Mutating a minibinder against glutathione S-transferase

The target is a glutathione S-transferase from fabids, possibly a single domain of it: MAKGQKRLSSLGGNSAIGPENSEAQDLAPIFGPFFELTAGEEREKTIQAVLENLKILEEQGLGDKKFFGGETISLVDITHGWLPHWFEAIEEMVGVKVLEASTLPRLHAWVQNFKQVPVIKDNLPDYQKLLAHMTRLRKSRVPDQV

The starting binder has 63 residues and three helices: MSKEYLHRLLKYFLKFYIKNFSKEEKRTFIKIAKAYMEENPDLDEEYEPIFEEYIEEMEKALQ

Here is the predicted structure of the unmutated complex.
Amino acid sequence: MAKGQKRLSSLGGNSAIGPENSEAQDLAPIFGPFFELTAGEEREKTIQAVLENLKILEEQGLGDKKFFGGETISLVDITHGWLPHWFEAIEEMVGVKVLEASTLPRLHAWVQNFKQVPVIKDNLPDYQKLLAHMTRLRKSRVPDQV
Amino acid sequence: MSKEYLHRLLKYFLKFYIKNFSKEEKRTFIKIAKAYMEENPDLDEEYEPIFEEYIEEMEKALQ
């Protein structure tokens, strides 16, 4: 079967996005594979891609700002702020530390500052409940029988 | 970072949250995002339509 051209058309907002994750811009979709990380040939490649994406976010998105919104949080911060909480849980589940002050100093500082914002601090999900939920979700997606 | 890249990144994470957040996490996110948008109506004008669309999707998922 000659399936050499699996290029999808340029994909203007079609709902076909879901099934194959054939999104044209390969930048952000690495966090799903990180959540599903296993011991295997792709492990190190996935970890490196996550680090590379976070370095781009730190260097080009956050820059030298306290928050993505500048001196106060914005909707961009609110969206990304749930990522560090989830990200910490993923790191615990898969046994890898990526978001560290030594490798991502400004993003790490942003995480600490974001968590102290009163409306965020008062409303973040309980970490142990989050971790329990994500552990069950991961088990349903990543076979544990190996 | 370009605005197009930020829009794509925001949409990716919002879809990720719809798929992966628990009901409690969805409720909390909706609460915070709505409170923020209500108190800051002009601040993130270009992102609000994106958030309104995905918050509506999260609310549907809670039904």

The site is mostly helical. The target's stretch from I73 to W86 offers aliphatic and aromatic side chains, including L75, I78, W82 and W86, alongside the polar T79 and H80. Target residues L27, F31, N123, H133 and R141 also line the site.

All structures and outcomes here come from computation, and no affinity has been measured. Each variant is made from and compared with the reference, the best design so far, which is initially the starting binder. Mutations always belong to the binder.

1. What does E24A do in helix 2? Result: Predicted binding is about unchanged, and the reference stays. The glutamate only grazes the target's K129, and alanine has no lasting contact. Elsewhere, binder Y5 picks up target Q25. Opposite charges can attract, but this loose pairing appears to contribute little.

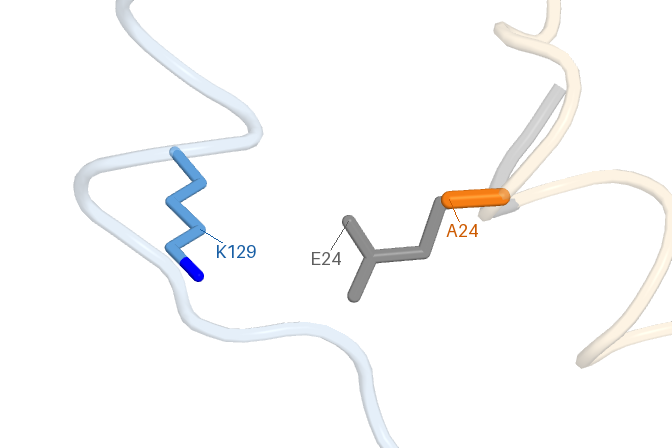
E24A beside target K129, with the old side chain gray, the new one orange and target residues blue. Dashes in these pictures mark polar contacts in a single prediction; the text goes by what most predictions agree on, which may be fewer bonds.

2. How does K19A in helix 1 fare? Result: There is no clear predicted gain or loss, so lysine remains. K19 lies near the target's R141, placing positive charges together. Alanine removes that pairing and makes no steady contact, while binder M1 and Y17 lose some packing. Any repulsion may be weak, or its relief may be offset by those losses.

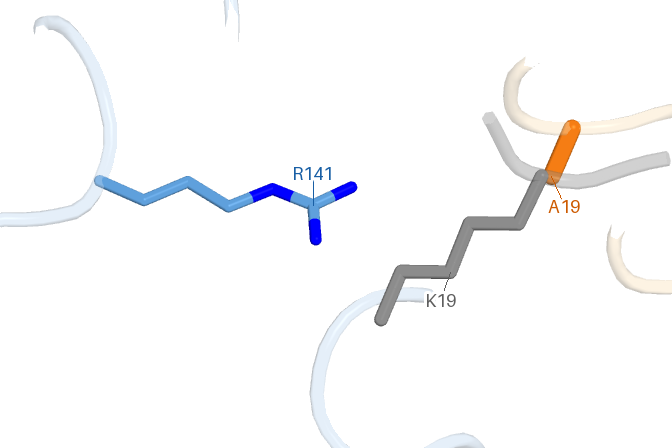
K19A with target R141.

3. What if helix 2 takes E24D? Result: Predicted binding stays level, and the mutation is not kept. Aspartate retains the charge on a shorter side chain and, like glutamate, merely brushes target K129. Binder M1, Y5 and N20 shed some packing without evident cost. Together with E24A, this suggests that position 24 is peripheral.

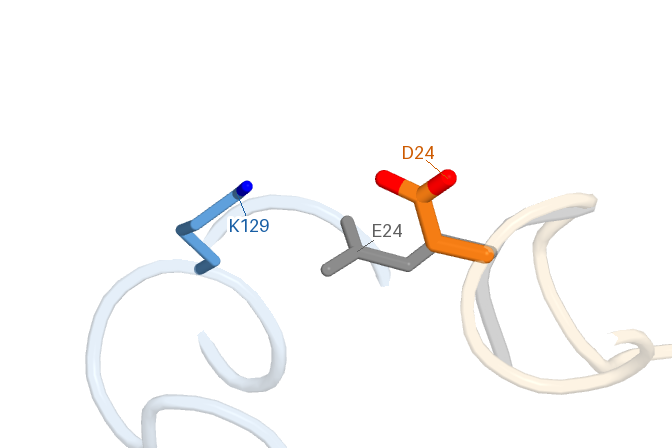
E24D with target K129.

4. What follows from Y12E in helix 1? Result: Predicted binding is much the same, and the reference stands. Tyrosine rests against target A28, P29 and F31 and hydrogen-bonds to the backbone of G32. Glutamate keeps only the A28 contact. The ring's extensive contacts therefore seem dispensable, although the structures do not show why.

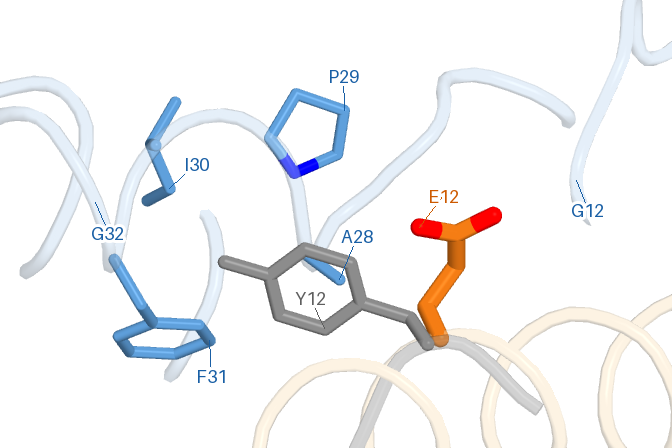
Y12E with target residues including A28, P29, F31 and G32.

5. What is the effect of L43T, in the loop between helices 2 and 3? Result: It is predicted to boost binding, and this variant becomes the reference. Neither side chain touches the target consistently, so the contacts do not explain the gain. A smaller, polar residue might suit the loop, whose neighboring D44 meets target L75, but that is conjecture.

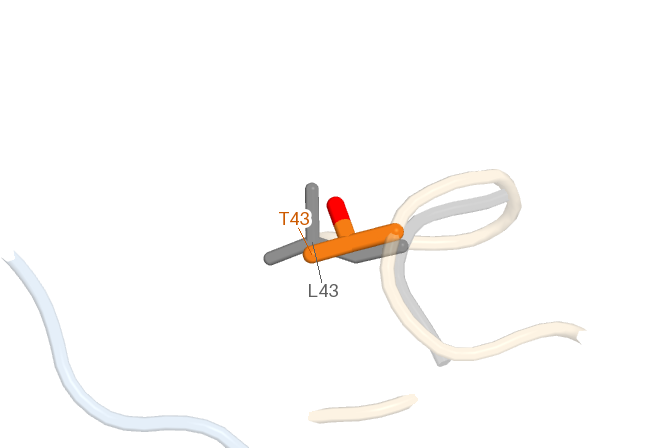
L43T, with no target residue near enough to draw.

6. How does Y36M in helix 2 compare? Result: Predicted binding is reduced, so tyrosine stays. It lies against target I73, S74, L75 and I78 and hydrogen-bonds to the I73 backbone. Methionine preserves much of the packing but loses L75 and the hydrogen bond. A broad ring with a hydroxyl probably fits this mix of backbone and hydrophobic surface better than a flexible chain.

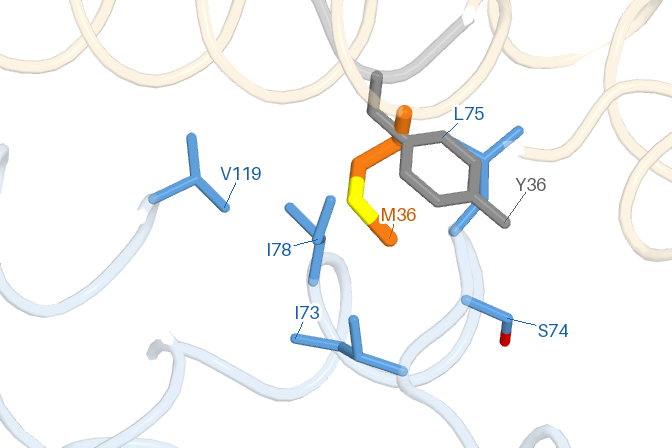
Y36M with target I73, S74, L75, I78 and V119.

7. What happens with L10T in helix 1? Result: Predicted binding is essentially unchanged, and leucine is retained. Leucine reaches target V76 and T79, whereas the shorter threonine reaches only T79. Binder Y12 also trades a hydrogen bond to the target's A28 backbone for packing against P29. Contact with V76 from position 10 appears optional.

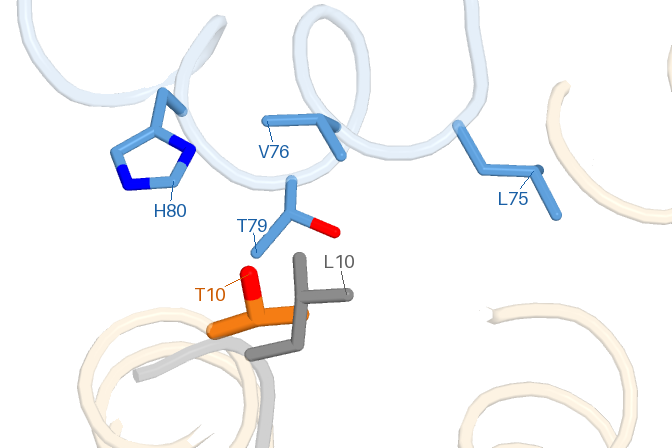
L10T with target L75, V76, T79 and H80.

8. What does N20L do at the end of helix 1? Result: It brings a predicted loss and is dropped. Asparagine touches target W86, hydrogen-bonds to R141 and has a backbone hydrogen bond with H133. Leucine keeps only the W86 packing. It is similar in size but lacks the polar amide, so the missing hydrogen bonds are the likely cost.

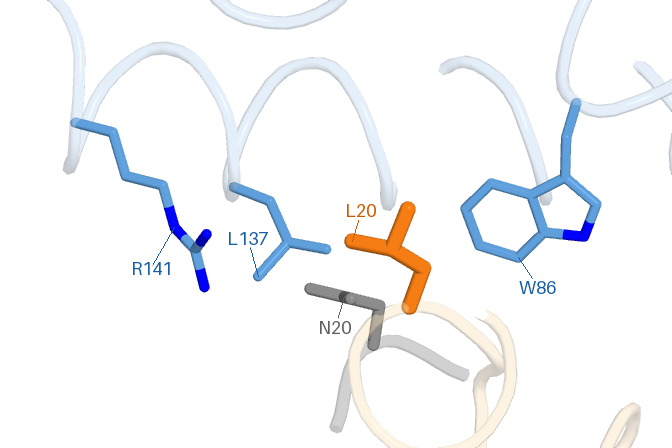
N20L with target W86, L137 and R141.

9. How does F29L in helix 2 turn out? Result: It is predicted to diminish binding, and the reference holds. Phenylalanine spans target I78, T79 and W82, while leucine meets only W82. Binder M1, F13 and Y17 lose packing too. The smaller side chain probably leaves this largely hydrophobic patch underfilled.

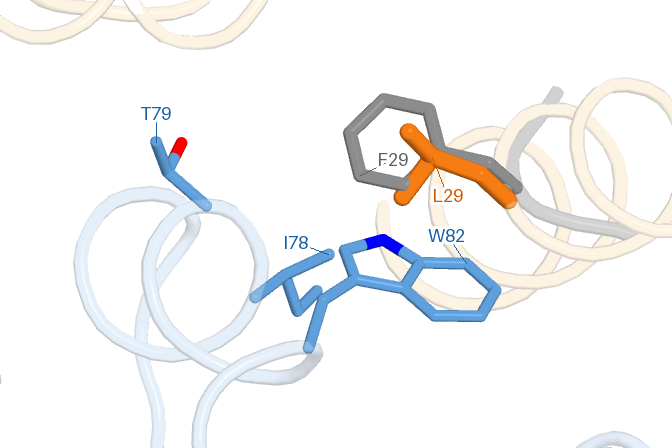
F29L with target I78, T79 and W82.

10. What comes of Y5R in helix 1? Result: Predicted binding holds steady, and the mutation is not adopted. Tyrosine's packing against target L27 gives way to a salt bridge between arginine and target D26, and binder Y12 gains contact with target P29. The new charge pair may simply balance the lost hydrophobic contact.

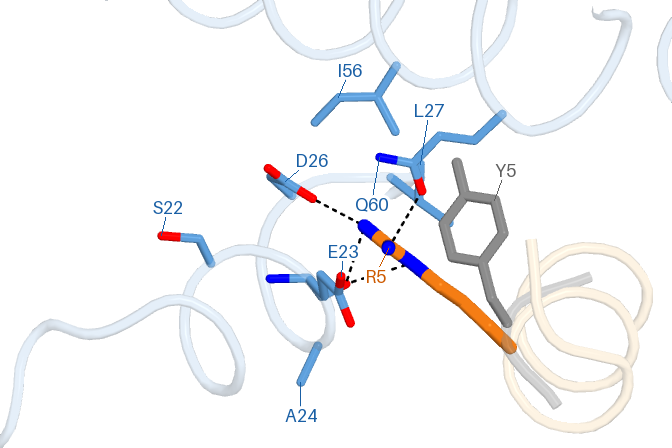
Y5R with target residues including E23, D26 and L27.

11. What about F29Y in helix 2? Result: No clear change in binding is predicted, so phenylalanine remains. Tyrosine keeps target I78 but loses T79 and W82, and binder L9 parts from target H80. Set beside F29L, this suggests that an aromatic ring, or the reach to I78 it provides, matters more than preserving every contact.

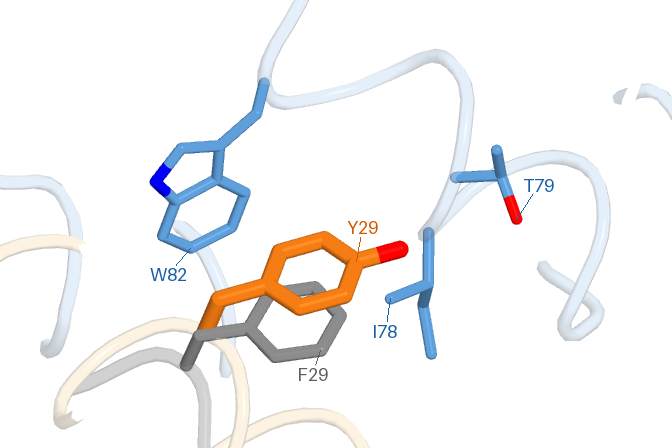
F29Y with target I78, T79 and W82.

12. How does the design respond to E25D in helix 2? Result: Predicted binding is about the same, and the reference stays. Glutamate lies against target L130, while the shorter aspartate only skims W86, P125 and L130. Binder L9 again loses target H80. Close packing at position 25 does not seem necessary.

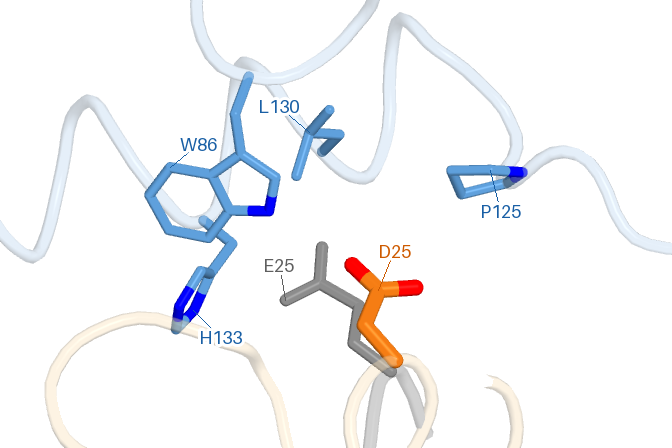
E25D with target W86, P125, L130 and H133.

13. What does F16H do in helix 1? Result: Predicted binding is reduced, and the mutation is set aside. Phenylalanine nestles against the target's aromatic F31 and W86. The histidine variant cannot be placed reliably, so its contacts are uncertain. A smaller, more polar ring may suit these neighbors poorly, but no dependable structure supports that reading.

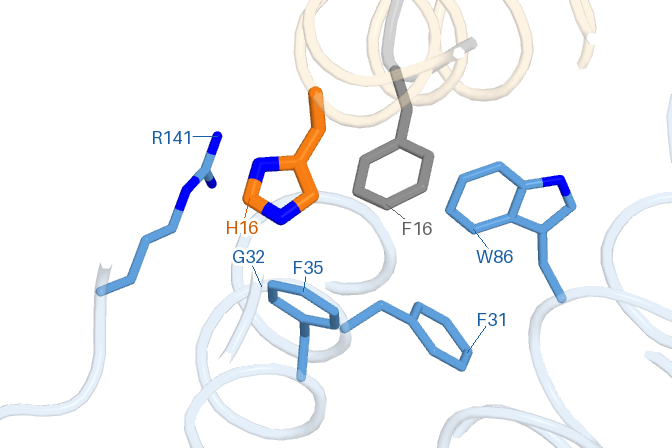
F16H with target residues including F31, F35 and W86.

14. What is the outcome of E25I in helix 2? Result: A loss is predicted, so glutamate stays. Isoleucine gives up packing against target L130 and only grazes P125, L130 and H133. Binder Y12 and Y17 lose hydrogen bonds to the target backbone at A28 and T79, and binder L9 loses target H80. Since aspartate also loosens the L130 contact without penalty, the cause may be the missing charge or the disturbed hydrogen bonds.

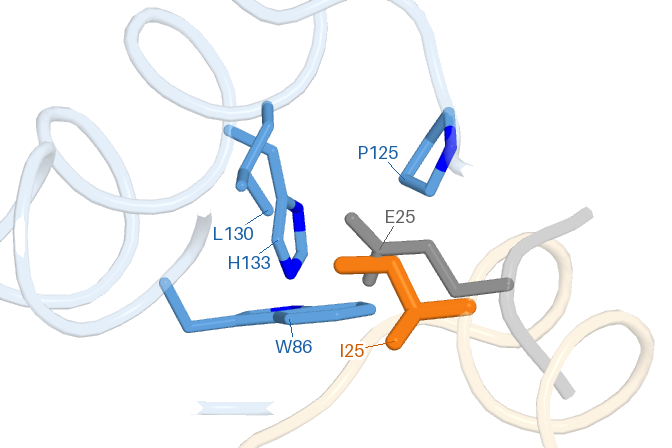
E25I with target W86, P125, L130 and H133.

15. How does F51V in helix 3 fare? Result: Predicted binding is improved, and F51V joins L43T in the reference. Phenylalanine touches target L75 and T79, while valine keeps only L75. Binder K19 gains packing and a backbone hydrogen bond with target R141, and binder S22 gains a backbone hydrogen bond with target H133, though binder L9 loses target H80. The smaller side chain may let the binder settle more favorably elsewhere.

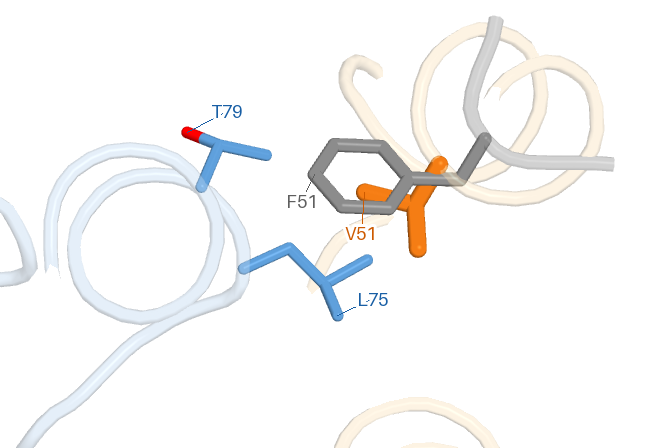
F51V with target L75 and T79.

16. What happens with L9R in helix 1? Result: It gives a predicted gain and is carried into the reference. Leucine touches only target L27. Arginine keeps that contact, extends to L57 and H80, and hydrogen-bonds to H80. Its long carbon chain and polar tip plausibly suit this mixed surface. Other contacts rearrange: binder Y12 replaces Y5 against target L27, binder L14 gains target T79, binder L6 leaves target V76, and binder K19 loses its backbone hydrogen bond.

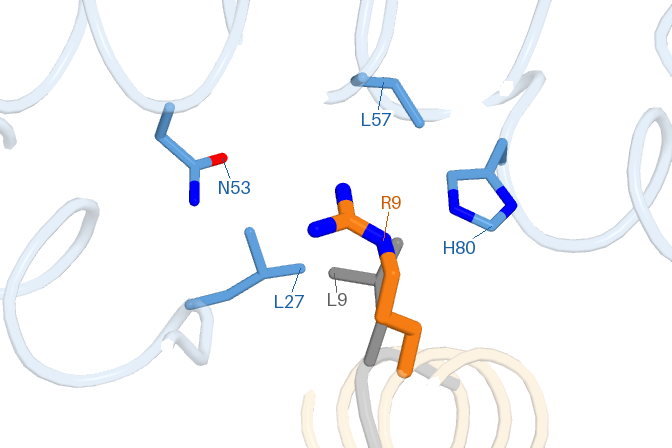
L9R with target L27, N53, L57 and H80.

17. What follows from M37V in helix 2? Result: It is predicted to diminish binding sharply, and methionine is retained. Methionine reaches target L75, whereas the short, branched valine makes no stable contact. The binder also shifts, with its M1 leaving target L57, Q60 and G61, and its M1 and Y5 meeting target V76. Methionine's reach probably helps hold the binder in position.

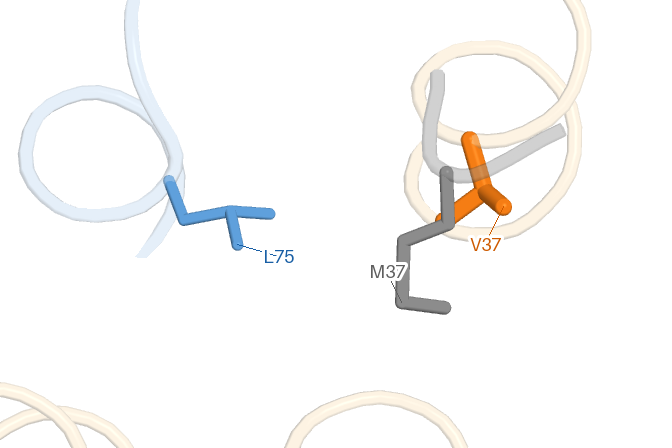
M37V with target L75.

18. How does F16T in helix 1 compare? Result: The predicted loss is large, and the reference stands. Phenylalanine rests against target W86, while threonine has no persistent partner. Binder M1 also loses target L57 and G61, and binder K19 no longer sits close to target R141. Together with F16H, this points to a need for a large hydrophobic side chain at position 16.

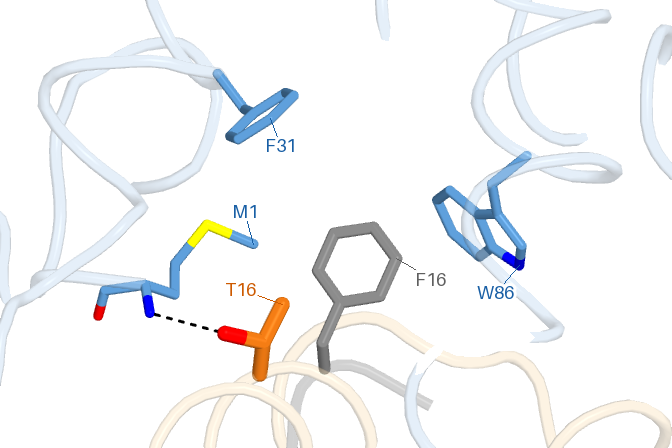
F16T with target M1, F31 and W86.

The best design overall is variant 16, which carries L43T, F51V and L9R. Its predicted binding is greatly improved over the start, and its interface is modelled with confidence.

Its sequence is: MSKEYLHRRLKYFLKFYIKNFSKEEKRTFIKIAKAYMEENPDTDEEYEPIVEEYIEEMEKALQ

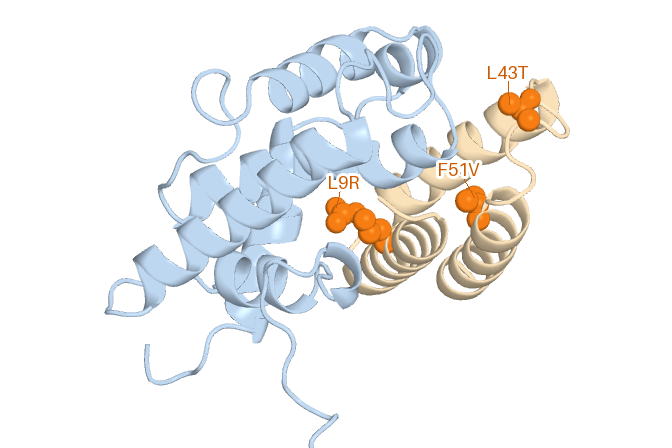
The final complex, with the target pale blue, the binder pale orange and the side chains that differ from the start as orange spheres.

What does this target want from a binder? The predictions favor aromatic side chains over its hydrophobic surface: phenylalanine at binder position 16 against target W86, phenylalanine or tyrosine at 29 against target I78, and tyrosine at 36 along target I73 to L75. They also favor methionine's reach from position 37 to target L75. Binder F13, Y17, F21 and I32 fill out this interface in the model, though no variant tests them.

Polar groups are favored where they find partners, with arginine at 9 meeting target H80 and asparagine at 20 meeting target R141. An acidic residue is preferred to isoleucine at 25. Valine at 51 and threonine at 43 bring predicted gains, possibly indirectly, while positions 5, 10, 12, 19 and 24 tolerate the mutations tried. The predictions argue against small or polar residues at 16, removing the ring at 29 or 36, shortening the side chain at 37, and placing hydrophobic residues at 20 or 25.